# Mutations in a minibinder against a YbaB/EbfC family protein

The target is a YbaB/EbfC family nucleoid-associated protein from Glycomycetaceae.

Target sequence: MSSEMDFKQQFQQQSRQVEEIAKSVEAEVSSDDSAVRVIVGAGGSIKDMELTHRAFQKSGAELGELIVDTLRKAERRVQEEMSSRMSEVFGRTISPDDLGRRPQDD

Starting binder sequence: VSIPDLLRKAFLEQIKGNPDIDPDAPFDPDELKIITKILKKVFKELDKKGLGSLSQDEKEEIIKKGVAQIIDALKEHRKEKAAEEEEED

Computed backbone of the complex, before any changes:
Amino acid sequence: MSSEMDFKQQFQQQSRQVEEIAKSVEAEVSSDDSAVRVIVGAGGSIKDMELTHRAFQKSGAELGELIVDTLRKAERRVQEEMSSRMSEVFGRTISPDDLGRRPQDD
Amino acid sequence: VSIPDLLRKAFLEQIKGNPDIDPDAPFDPDELKIITKILKKVFKELDKKGLGSLSQDEKEEIIKKGVAQIIDALKEHRKEKAAEEEEED
């Protein structure tokens, strides 16, 4: 009887902590040349993007790839931070695969 | 697929479909402002609608529409700039 109630209360607490982590985690990442800066949140939401003076005179193809690469770095950084914060809640190592795998079986 | 993957796909499709846009040509500062403004609007729309609520097709449509708007705005900007240069000559 009481172990079921304790489990339910602990699970509800952990669920609230997961929600708070998902709402609060962000990563700000710049490209190696500082031409692109982005802020990405949990679930891959893109909160901000800036192109600096270092983006001047880059080709369109070069800039497009740089934006995409910078967003990917930020997305990966968010997943790593999510894993770190989740490990504190569950008391075990949580990998990025546990949190935000691409939609495929493996 | 992730939003960066969808964005890359949309960029490539728009460049392929618009031979007037030279992918090797550099952007000037006004063009960088156009790109930033439209992409931020796209990202804001995705966030506002909720990434968990949108299907992959819906995300892709929003991103494709935004990239098409970028290409159209760049074309208009470059046409205006070319007209100004002819007038000076």

All structures and all effects on binding described here are computational predictions, not measurements.

## The binder's central loop and second helix

The first mutant is P26K, in the loop between the binder's first two helices, where the proline only grazes target Q57, K58 and S59. Predicted binding is improved, and the mutation is kept. The lysine rests against target Q57 and K58, and binder P23 gains a backbone hydrogen bond to target S59. Removing the rigid proline may let the two loops fit together more closely.

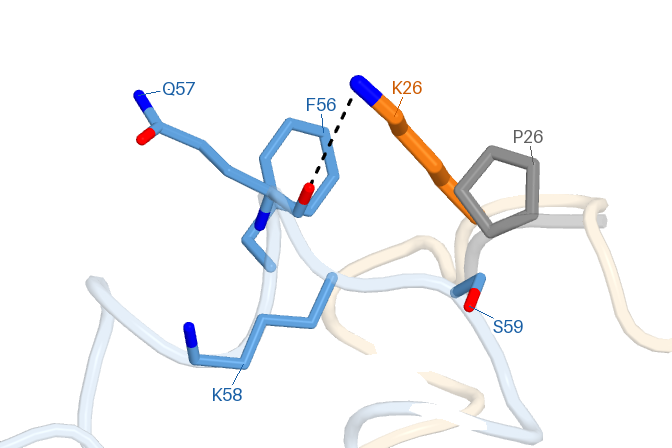
P26K beside target F56, Q57, K58 and S59, with the old side chain in gray, the new one in orange and target residues in blue. The close-ups each come from a single predicted structure, whose polar contacts are dashed; the discussion ignores those that don't recur across predictions.

F43I replaces a phenylalanine in the second helix that lies against the target's strand residues I46 and M49. The mutant ranks far lower than the best design so far and is dropped. No reliable bound arrangement is predicted, possibly because the smaller, β-branched isoleucine cannot cover this hydrophobic patch as the ring does.

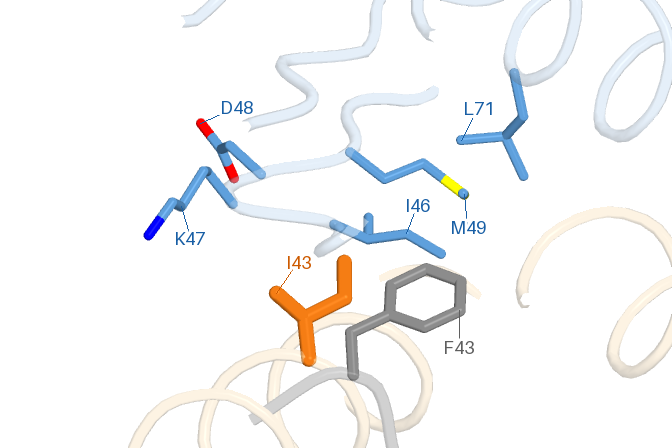
F43I with target I46, M49 and L71.

In the loop after that helix, L51F alters a binder leucine that contacts target G44 and S45. The predicted effect is strongly negative, so leucine stays. The binder cannot be placed with confidence; a rigid ring may be too bulky to sit so near the target's backbone.

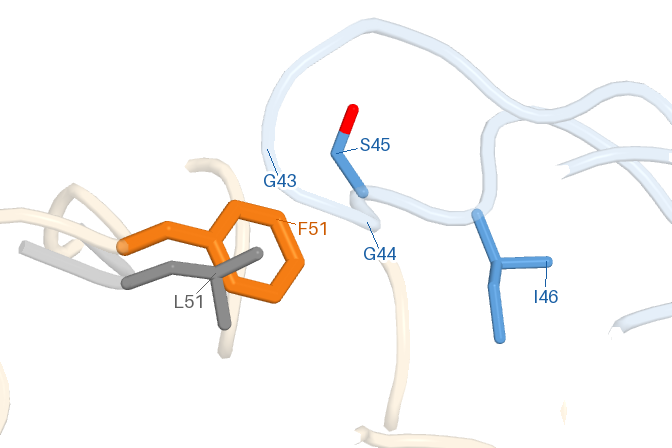
Binder L51F next to target G43, G44, S45 and I46.

T36G removes a second-helix side chain that lightly brushes target M49 and L51. It is expected to reduce affinity and is not kept. Glycine retains the same marginal contacts, so the cost may come from its tendency to destabilize helices.

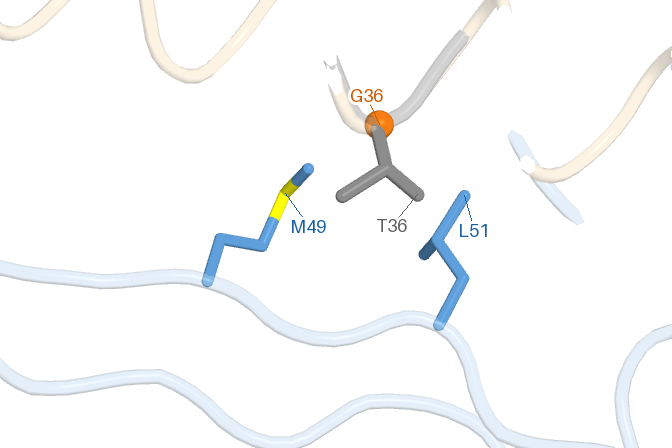
T36G near target M49 and L51.

One turn along the helix, K40R changes the lysine that forms a salt bridge with target D48. Predicted binding is essentially unchanged, and lysine is retained. Arginine preserves the bridge and adds a hydrogen bond to the backbone of target M49, with no evident benefit from the extra bond.

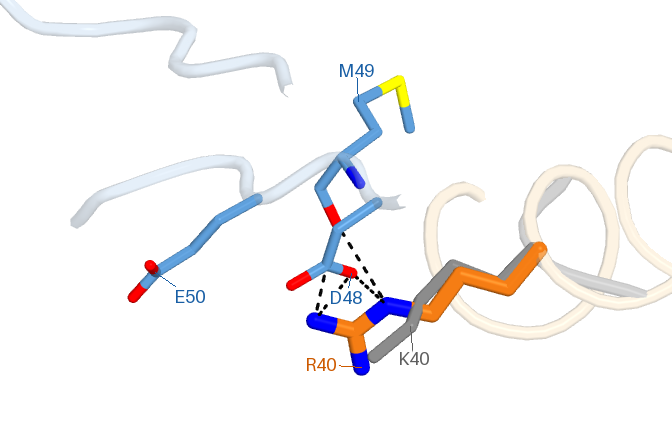
K40R with target D48, M49 and E50.

L39V shortens the neighboring leucine, which leans on target M49. The mutation is predicted to be strongly deleterious and is discarded. The modelled complex is too uncertain to read, but valine has less reach than leucine and suits helices less well, and either could contribute.

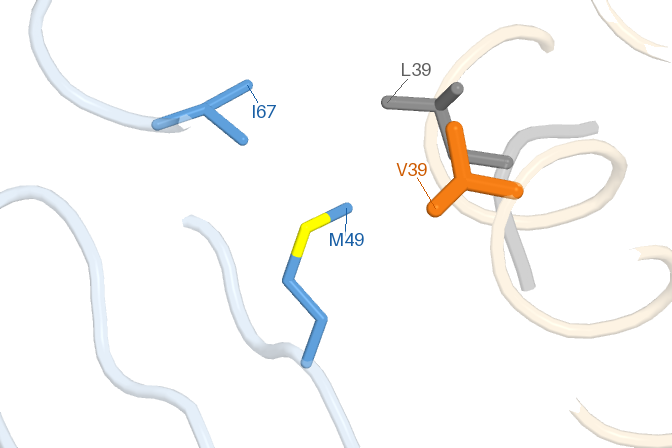
L39V beside target M49 and I67.

## The target's S59 loop and strand edge

D24T alters a central-loop aspartate that makes only glancing contact with target S59. The mutant ranks about level with the best design so far and is not adopted. Threonine is just as peripheral, and the backbone hydrogen bond from binder P23 to target S59 disappears, suggesting that this bond matters little.

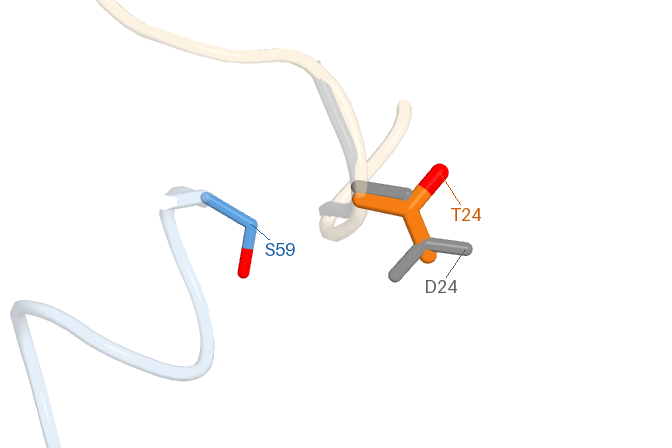
D24T near target S59.

D47N neutralizes a second-helix aspartate that forms a salt bridge with target K47. It is expected to enhance affinity and is carried forward with P26K. In place of the bridge, asparagine hydrogen-bonds to the backbone of target I46, while binder F27 gains a backbone-to-backbone hydrogen bond with target K58. A bond to the strand's main chain may position the helix more precisely than a charge pair with a flexible lysine.

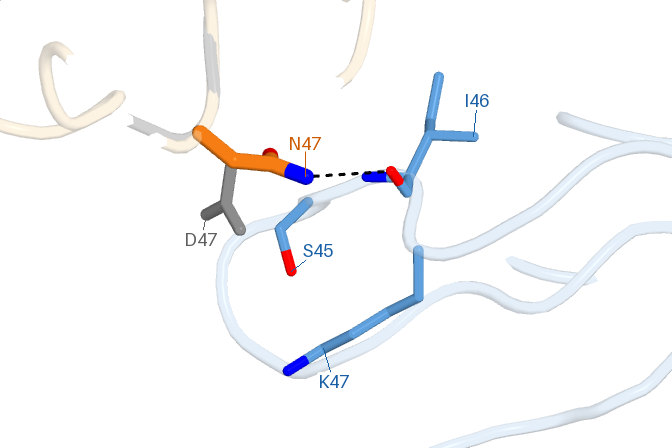
D47N with target S45, I46 and K47.

L39V is tried again, now alongside N47, replacing the leucine that contacts target M49. Predicted binding is again greatly reduced, and leucine stays. Once more no dependable complex emerges, which suggests that the new hydrogen bonds cannot compensate for valine here.

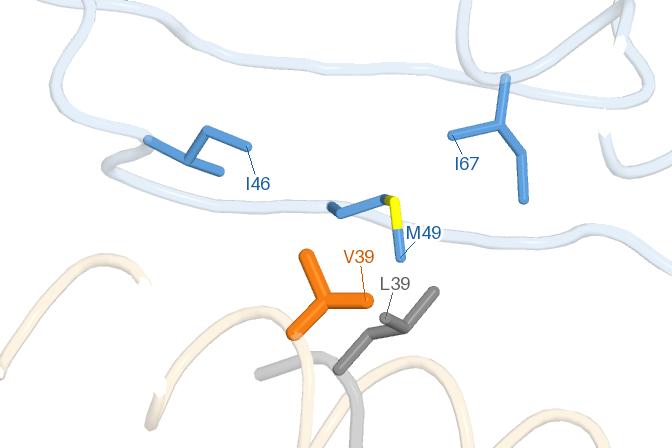
L39V with target I46, M49 and I67.

K40W puts a large aromatic side chain in place of the lysine paired with target D48. This mutant ranks far lower and is set aside. Its position on the target is uncertain. Since arginine is tolerated, the likely causes are the loss of positive charge, the bulk of the rigid ring, or both.

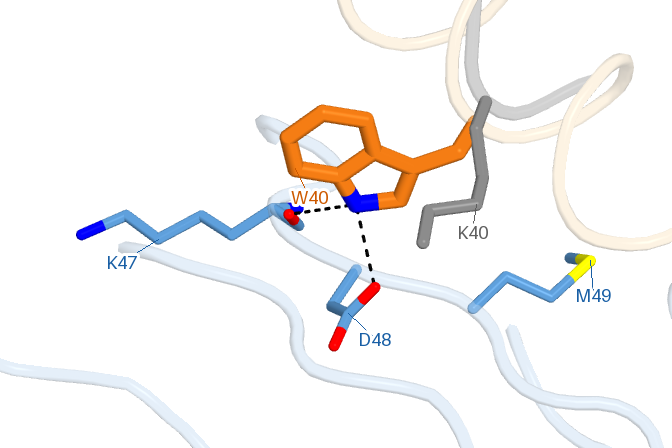
K40W beside target K47, D48 and M49.

## The target surface from A55 to S59

L32A trims a leucine early in the second helix that nestles against target A55 and F56. The predicted effect is large and negative, and the mutation is dropped. Alanine reaches only F56, and binder F11 loses its contacts with target G64 and V68, although binder K40 gains a salt bridge with target E50. The leucine's bulk may therefore help to seat the first helix as well as its own.

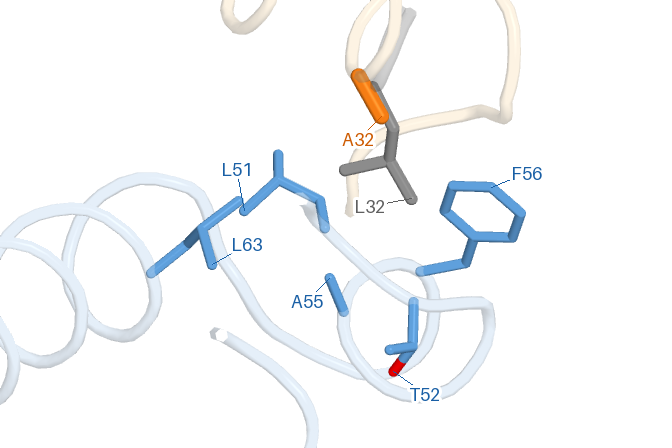
L32A among target L51, A55, F56 and L63.

D24L returns to the loop aspartate at the fringe of target S59. It is predicted to be neutral and is not kept. Leucine also just skims S59, and the backbone hydrogen bond between binder F27 and target K58 is lost. With charged, polar and hydrophobic residues faring alike, this side chain probably contributes little.

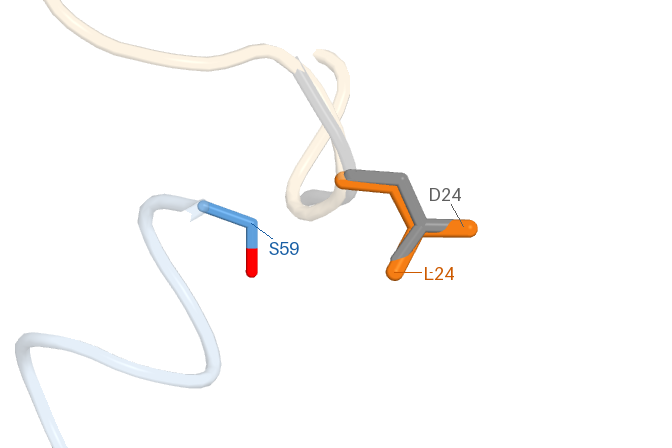
D24L near target S59.

K26E reverses the charge of the lysine introduced earlier, which at this stage contacts target Q57. Predicted binding is reduced, so lysine remains. Glutamate lies against both Q57 and K58 of the target, so lost contact does not explain the result. The comparison does suggest that the benefit of P26K involves lysine itself, beyond the removal of proline.

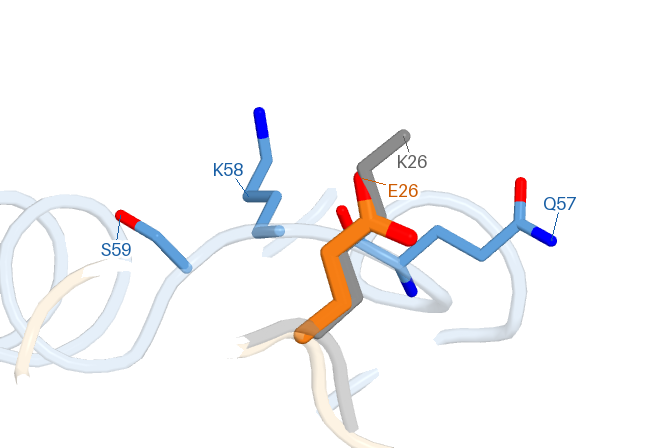
K26E with target Q57, K58 and S59.

## The target's helix and adjoining surfaces

P4M replaces a proline near the start of the binder's first helix that sits against L71 and R72 in the target's helix. It is expected to reduce affinity sharply and is discarded. No trustworthy binding mode is found. The compact ring may fit this surface and shape the start of the helix in a way that a long, flexible methionine cannot.

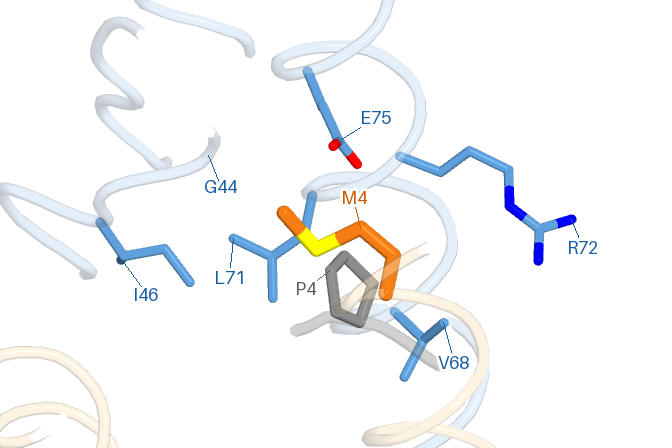
P4M with target V68, L71, R72 and E75.

F27V shrinks a central-loop phenylalanine that contacts target S59, G60 and L63 and shares a backbone hydrogen bond with target K58. The mutant ranks higher and becomes the best design so far. Valine keeps the hydrogen bond and gives up the other contacts, while binder L7 now meets target V68 and binder L32 meets target L51. A smaller residue here may allow both binder helices to settle closer to the target.

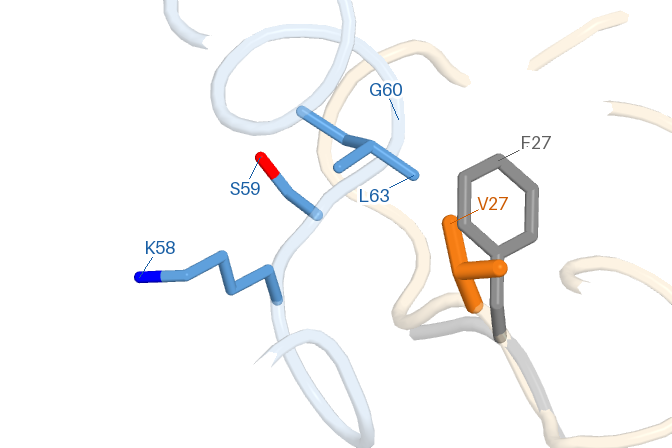
F27V beside target K58, S59, G60 and L63.

F43L exchanges the ring lying on target I46 and M49 for a leucine. It is predicted to be strongly deleterious, and phenylalanine is retained. Leucine still touches both residues and binder K40 gains a salt bridge with target E50, but binder L7 loses contact with target V68. Because leucine suits helices yet shares isoleucine's poor outcome, the ring's size and flat shape are probably what matter.

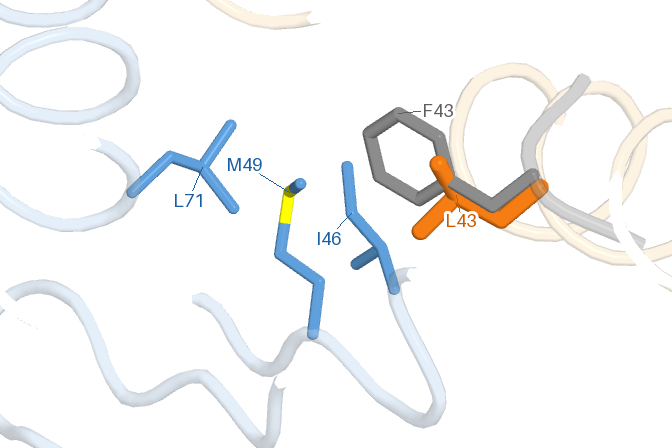
F43L with target I46, M49 and L71.

K40R is revisited with V27 and N47 in place, where the lysine still pairs with target D48. The predicted effect is again negligible, and the mutation is not adopted. Arginine holds the salt bridge and bonds to the backbone of target M49 as before, suggesting that either positive side chain is sufficient.

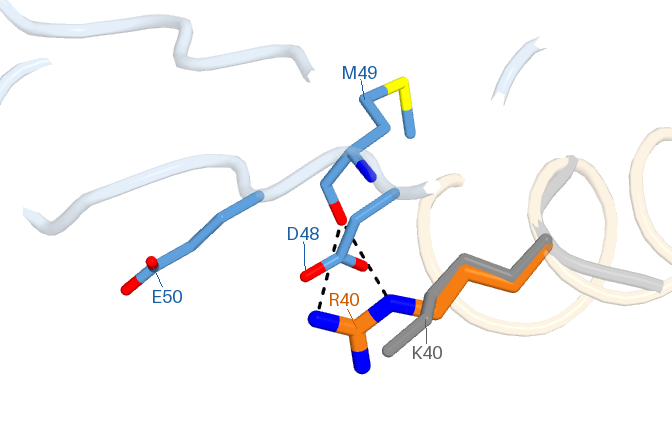
K40R next to target D48, M49 and E50.

## The whole interface

The best design overall carries P26K+F27V+D47N. It ranks far higher than the starting design, and its interface is predicted with confidence.

Final binder sequence: VSIPDLLRKAFLEQIKGNPDIDPDAKVDPDELKIITKILKKVFKELNKKGLGSLSQDEKEEIIKKGVAQIIDALKEHRKEKAAEEEEED

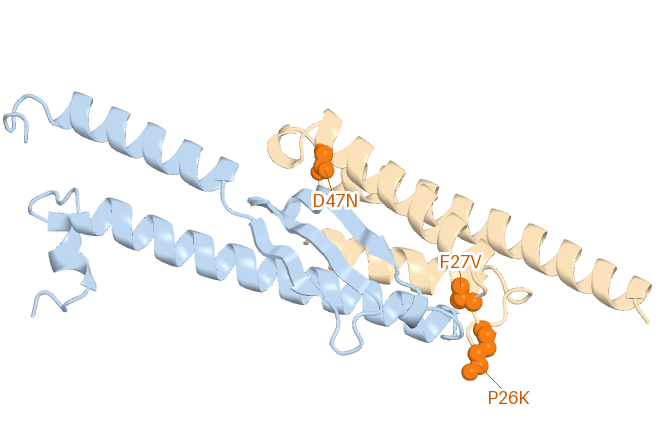
The final complex, with the target in pale blue, the binder in pale orange and the side chains that differ from the start as orange spheres.

The predictions favor a binder whose second helix presents full-sized hydrophobic side chains: L32 against target L51, A55 and F56, L39 against target M49, and aromatic F43 against target I46 and M49. They also favor compact P4 against target L71 and R72, and leucine at binder position 51 against target G44 and S45. In the first helix, binder L7 and F11 cover target V68, while binder D5 and R8 pair with target R72 and E65, though these positions are untested.

Among polar contacts, the predictions favor a positive residue at binder position 40 facing target D48, and asparagine at 47 bonding to the backbone of target I46. The central loop holds target K58, G60 and A61 through backbone hydrogen bonds; among the residues tried, it does best with lysine at 26 and valine at 27, while position 24 is tolerant. The changes they disfavor are smaller side chains at binder positions 32, 39 and 43, methionine at 4, tryptophan at 40, phenylalanine at 51, glycine at 36 and glutamate at 26.